Side-chain replacements in a nanobody against an anti-anti-sigma factor

The target was an anti-anti-sigma factor from Thermomonospora, or possibly one domain of it. Its site comprised a helical surface and the adjoining loops.

Target sequence: MLVRPTAPQPLLSEADLPPAGPSAERGRDGLAVESARRGTSTVLKMTGPLHKGTVVTAEAEILSTIVLAPQPLNLVLDLTEVDAIDSHGVGLLAKAHFAAHAVRGVLHVVAPADSLAHRVPHLNVTDPASLRTDETEAAEAAAG

Starting nanobody: EVQLVESGGGLVQAGGSLRLSCVASGIIDSDNSQAWYRQPPGNERDWVATIYGDDTYYADSVKGRFTVSRDNAKNTLYLQMNSLEPEDTATYYCWDLGHDIWGQGTLVTVSS

Predicted starting complex, target first:
């Protein structure tokens, strides 16, 4: 049992996430971070590895976003194109959670079910496959 | 293979202090995230505190009373518990997030 169970909250619908698309220009360490505004949320989409060699770059982008984003802060970390994450990356996600809370904001993380992000205590992590359930139920109700 | 062994639990009166230790054996990356959890009798395991690098984080129920620290030279994680309350009675576990391994636990009993 890795963490105390917490009922996950669904994130915004899949339509509120940046589309999977061309990689942003990667930095020297192989990580790319793109910022986008989606409704009332600010989305940071990360592409590439999130590990010891990249956490400094990722932290700088996250903290800059927390300071500069419109309030109230609703931050989404889109990790669906993160191809590697280690314990340093996981630790950074914990730090990001507390940094968002320090400005009275909220942090949501989107990551595949097998990501180590799901092991972070207190972090709200959603598998992107579960986001499609809301859209599917609405479409079925409209059709029926 | 990495193993974690907790120690330092025992019986203490309310208001007292204890320091728990968690010694890691085997290969451990000093940069790993490590945490303390506790399981009160008859209840689920609750998060207490996390450390990675030089940063520490605490559950609201222990903030200001407990301090997590790490001595990388000794591969040892510590939990300093001050101003203990009967509600802190639990088996305390350390956890290494990177390897997803738990120690065997050490019992802390706080009497009123």
């Amino acid at each position: 049992m890795l963490v105390r169970p917490t009922a996950p909250q669904p994130l915004l619908s899949e339509a509120d996430l940046p589309p999977a698309g061309p990689s942003a220009e990667r930095g020297r360490d192989g990580l790319a971070v793109e910022s986008a505004r989606r409704g009332t949320s600010t989305v940071l989409k990360m592409t590439g590895p999130l590990h010891k060699g990249t956490v400094v770059t990722a932290e700088a982008e996250i903290l800059s976003t927390i300071v500069l984003a419109p309030q109230p802060l609703n931050l989404v970390l889109d990790l669906t194109e993160v191809d590697a994450i280690d314990s340093h990356g996981v630790g950074l996600l914990a730090k990001a959670h507390f940094a968002a809370h320090a400005v009275r904001g909220v942090l949501h993380v989107v990551a595949p079910a097998d990501s180590l992000a799901h092991r972070v205590p207190h972090l709200n992590v959603t598998d992107p496959a579960s986001l499609r359930t809301d859209e599917t139920e609405a479409a079925e109700a409209a059709a029926g | 293979e990495v193993q974690l062994v907790e120690s330092g639990g025992g019986l203490v009166q309310a208001g007292g202090s204890l320091r728990l230790s968690c010694v890691a054996s085997g290969i451990i990356d000093s940069d790993n995230s490590q945490a303390w959890y506790r399981q009160p009798p008859g209840n689920e395991r609750d998060w207490v505190a996390t450390i990675y690098g030089d940063d520490t984080y605490y559950a609201d129920s222990v903030k200001g009373r407990f301090t997590v620290s790490r001595d990388n030279a000794k591969n040892t994680l510590y939990l300093q518990m001050n101003s203990l309350e009967p509600e802190d009675t639990a088996t305390y576990y350390c956890w290494d997030l990177g390897h997803d391994i738990w120690g065997q636990g050490t019992l802390v009993t706080v009497s009123s």

Residues are numbered sequentially along each chain, not by an antibody scheme. All structures and changes in binding described here were predicted, and none was measured. The starting nanobody, which could not be placed reliably on the target, served as the first lead.

1. The first trial replaced N with D at position 32 and S with L at 33 in the nanobody's CDR1, and Y with F at 52 and 57 in CDR2. Predicted affinity decreased. Neither design had a dependable binding mode, so contacts offered no explanation.

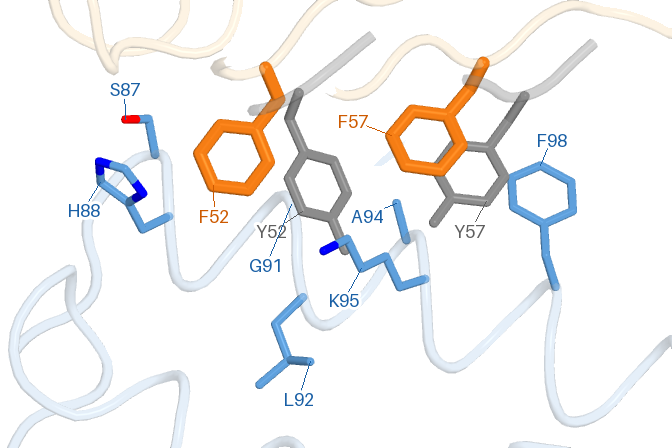
Y to F at positions 52 and 57 near target H88, G91, A94 and F98, with old side chains gray, new ones orange and target residues blue. Throughout, dashed lines are the polar contacts of just the one model drawn; a bond that most other predictions lack is treated as absent in the text.

2. Y to F at position 57, made alone, gave a poorer predicted binder than the current lead. The replacement removed only a hydroxyl, but with the pose still uncertain, the loss could not be traced to an interaction.

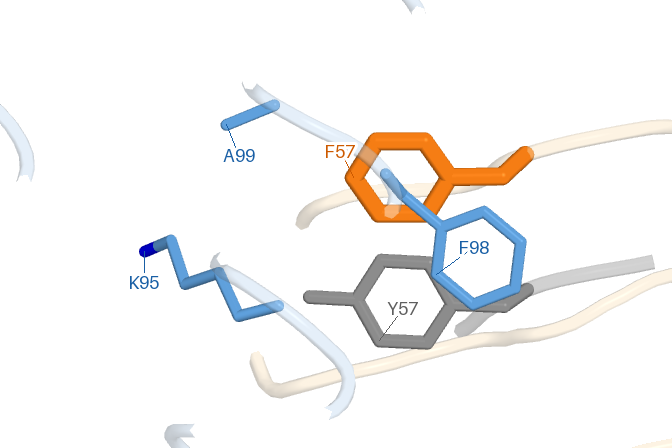
Y to F at position 57, with target K95, F98 and A99.

3. Y to D at position 52 and D to E at 55 were combined with L to D at 97 and D to L at 100, both in CDR3. The modelled interaction got weaker. Again no trustworthy pose emerged to show why, and the starting sequence remained the current lead.

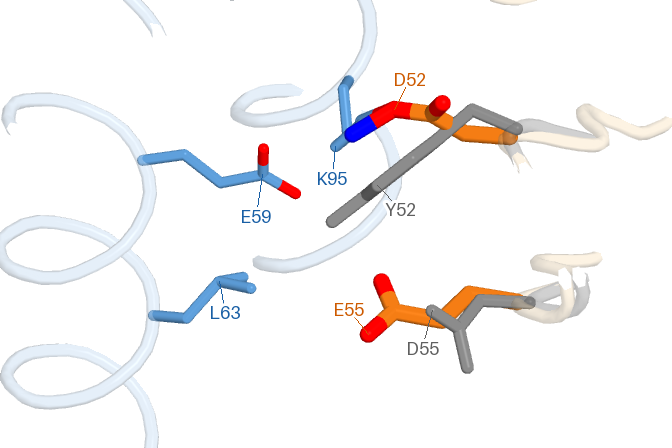
Y to D at position 52 and D to E at 55, with the old binder laid onto the new pose near target E59, L63 and K95.

4. The replacements S to D at position 30, Q to M at 34, Y to F at 52 and G to E at 98 increased predicted affinity greatly, and the variant became the current lead. A well-defined pose appeared. The nanobody's F52 rested on target V90, G91 and A94, whose small nonpolar residues suit an aromatic ring. Its E98 lay against target S87 and formed a backbone hydrogen bond to R119. The new D30 and M34 made no persistent contact, but the gain could not be assigned to any one replacement.

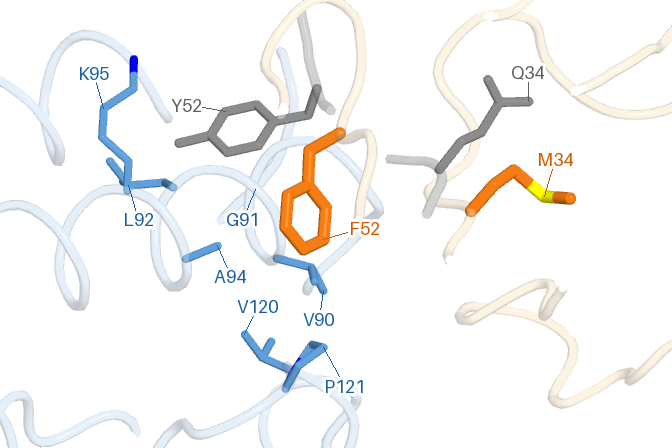
Y to F at position 52 and Q to M at 34, with target V90, G91, A94 and P121.

5. With G to D at position 53 and H to E at 99, the design was a better predicted binder, and both replacements were carried forward. The new D53 only grazed target H88, while position 99 brushed target R119 before and after. Added negative charge may have complemented these basic residues, although such marginal contacts explained little.

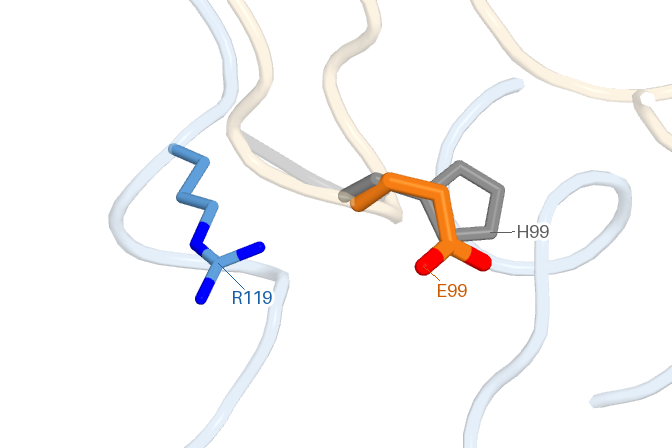
H to E at position 99, with target R119.

6. E to Y at position 98 made the modelled interaction much weaker. The backbone hydrogen bond to target R119 survived, but the side chain left S87 for L116, and the nanobody's Y57 lost contact with target A94. A flexible, polar glutamate appeared to suit the surface around S87 better than a bulky ring.

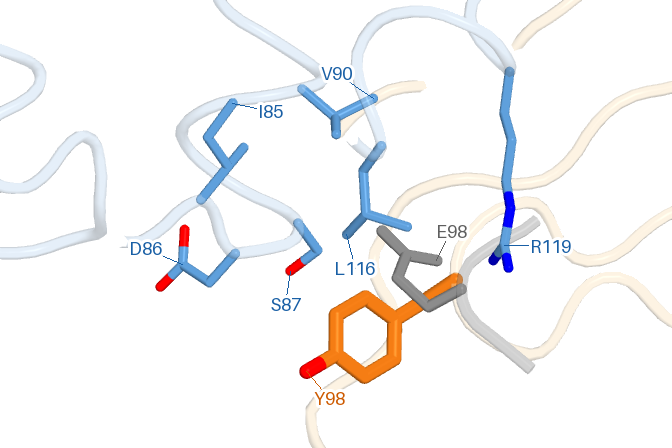
E to Y at position 98, with target D86, S87, L116 and R119.

7. Predicted affinity fell sharply after L to A at position 97. In the current lead, this leucine packed against target V90 and R119 and made a backbone hydrogen bond to R119. With alanine, the nanobody could no longer be placed reliably, suggesting that the leucine's nonpolar bulk helped anchor CDR3.

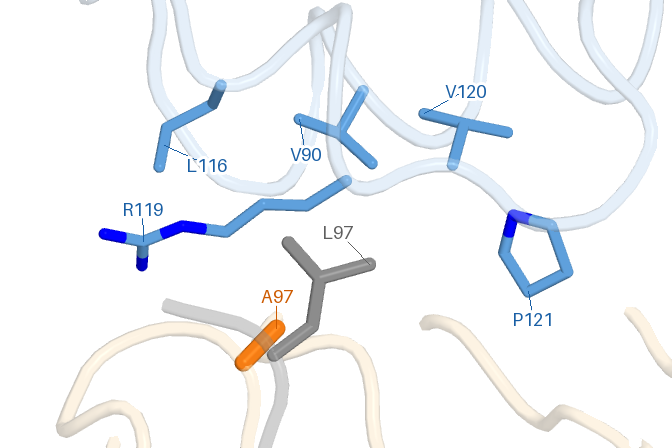
L to A at position 97, laid onto the earlier pose, with target V90, L116, R119 and V120.

8. D to E at position 31, together with L to V at 97, produced a poorer predicted binder. The longer E31 gained a salt bridge to target K52 and kept the backbone bond to S87, but gave up its hydrogen bond and packing with H88. The shorter V97 held target R119 but no longer reached V90. Elsewhere, the nanobody's W47 gained target F98 while its Y57 lost A94. The new contacts apparently did not offset the losses.

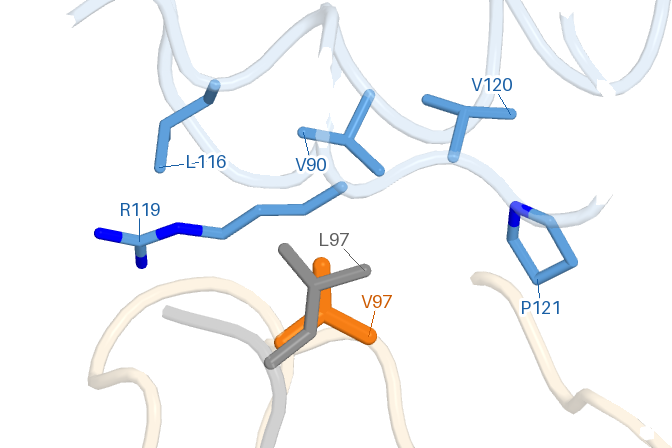
L to V at position 97, with target V90, L116, R119 and V120.

9. When S was replaced by F at position 33, the modelled interaction got stronger, giving a new current lead. Serine had scarcely reached target S87 and V90, whereas phenylalanine covered V90, G91, A94 and P121. The nanobody's F52 exchanged V90 and A94 for S87 and H88, and its W47 gained target F98. The ring probably helped by filling a nonpolar patch that serine was too small to cover.

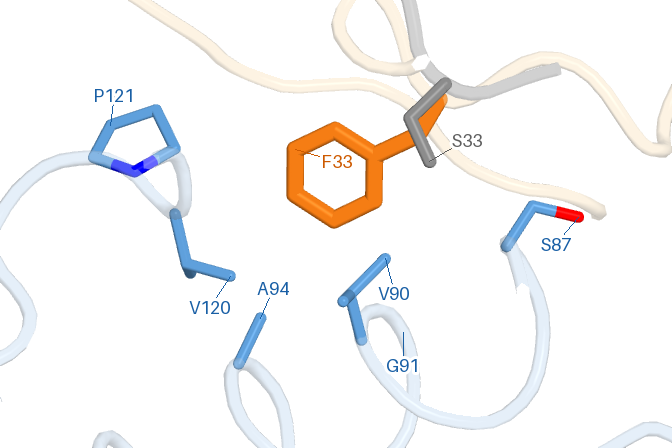
S to F at position 33, with target V90, G91, A94 and P121.

10. The pair L to I at position 97 and E to L at 98 gave a far poorer predicted binder. Isoleucine, which branches nearer the backbone than leucine, retained target R119 but lost V90, L116 and V120. The new L98 touched target S87 and L116 but could not reproduce the glutamate's hydrogen bond to the S87 backbone. The nanobody's F33 also lost target P121. Either replacement, or both, could have been responsible.

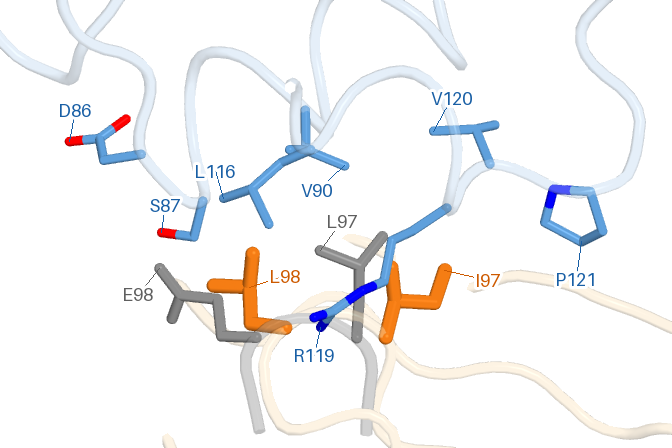
L to I at position 97 and E to L at 98, with target S87, V90, L116 and R119.

11. Y to S at position 57 decreased predicted affinity substantially. Tyrosine had spanned target A94, K95 and F98, while serine touched only F98, and the nanobody's E98 also stopped packing against target S87. A hydroxyl without the ring seemed insufficient to cover this end of the helix.

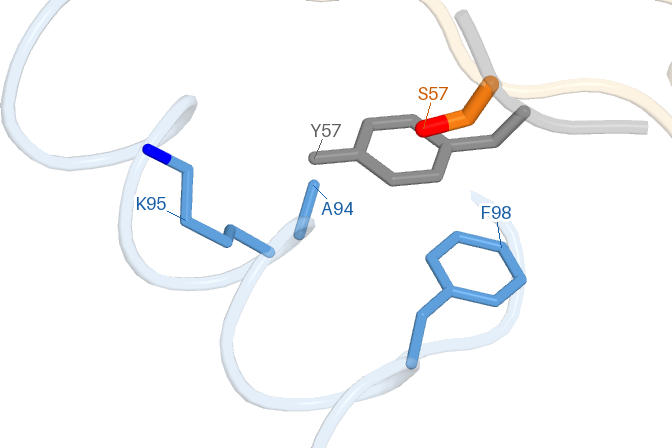
Y to S at position 57, with target A94, K95 and F98.

12. This trial combined F to N at position 52, L to R at 97, E to W at 98 and E to R at 99. The modelled interaction became far weaker, and no dependable pose remained. The replacements removed the ring against target S87, H88 and G91, the leucine anchor and the glutamate at S87. Two arginines introduced near target R119 may also have caused repulsion.

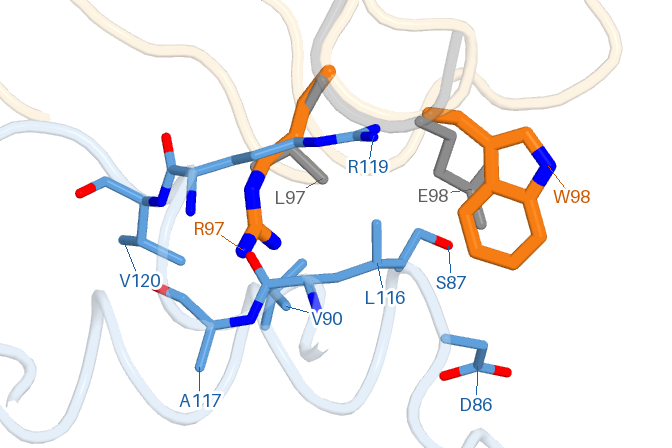
L to R at position 97 and E to W at 98, laid onto the earlier pose, with target S87, V90, L116 and R119.

13. W to V at position 95 and D to E at 100 together caused a large decrease in predicted affinity. In the current lead, W95 lay against target R119 and P121, and D100 against R119, but the variant's placement was uncertain. Losing the broad indole ring was a plausible cause, although the longer acid was not tested separately.

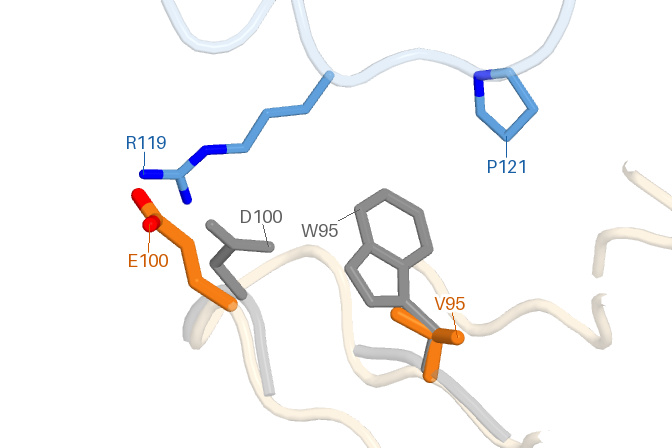
W to V at position 95 and D to E at 100, laid onto the earlier pose, with target R119 and P121.

14. Replacing D with Y at position 31, F with R at 52, L with N at 97 and D with N at 100 yielded a much poorer predicted binder, without a settled binding mode. The acids beside target H88 and R119 were gone, and polar side chains occupied two nonpolar packing positions. Their separate effects could not be resolved.

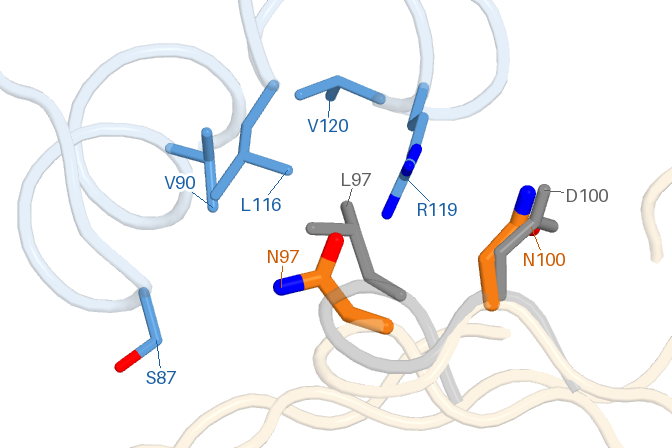
L to N at position 97 and D to N at 100, laid onto the earlier pose, with target V90, L116 and R119.

15. With D to E at position 31, F to V at 52, W to Y at 95 and D to L at 100, predicted affinity dropped steeply. The pose was again unreliable. Smaller side chains at 52 and 95 may have left target G91 and P121 poorly covered, and leucine offered no countercharge to R119.

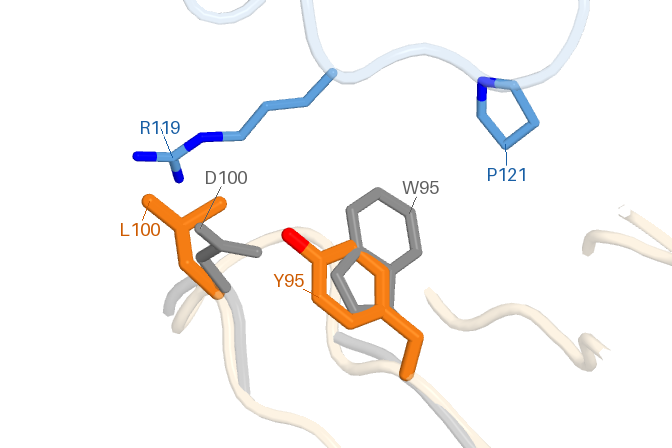
W to Y at position 95 and D to L at 100, laid onto the earlier pose, with target R119 and P121.

16. F to D at position 52 weakened the modelled interaction considerably. Phenylalanine had packed against target S87, H88 and G91, whereas aspartate made only glancing contact with S87 and G91. The nanobody's D31 lost its hydrogen bond to H88, although its E98 gained one to S87. The position appeared to need a broad nonpolar face, which a short acid could not supply.

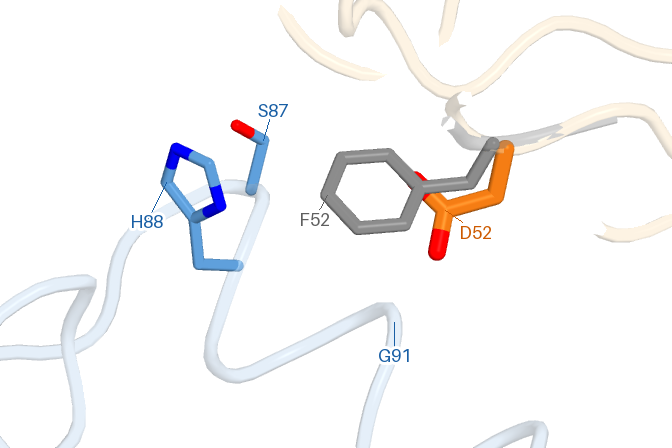
F to D at position 52, with target S87, H88 and G91.

The best design overall came from trial 9 and retained the replacements of trials 4 and 5. It was a far better predicted binder than the starting nanobody, with a confidently modelled interface.

Final nanobody: EVQLVESGGGLVQAGGSLRLSCVASGIIDDDNFMAWYRQPPGNERDWVATIFDDDTYYADSVKGRFTVSRDNAKNTLYLQMNSLEPEDTATYYCWDLEEDIWGQGTLVTVSS

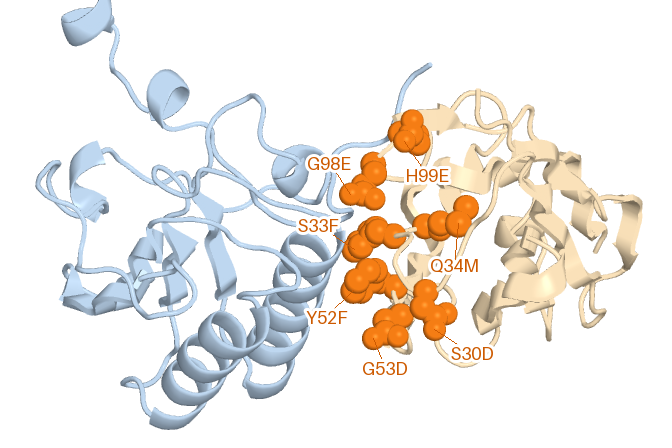
The final complex, with the target pale blue, the binder pale orange and side chains that differ from the start as orange spheres.

The predictions favored aromatic cover along the target helix, from nanobody F33 over V90, G91 and A94, F52 against S87, H88 and G91, and Y57 across A94, K95 and F98. They also favored leucine at nanobody position 97, reaching target V90, L116, R119 and V120. Nanobody W95, Y37 and W47 surrounded target P121, although only the first was varied, and never alone. Acidic side chains met the polar residues: nanobody D31 bonded to target H88 and E98 to the S87 backbone, D100 lay against R119, and the unchanged D55 formed a salt bridge with K95. The predictions most clearly disfavored small side chains at nanobody positions 52, 57 and 97, and tyrosine in place of the glutamate at 98.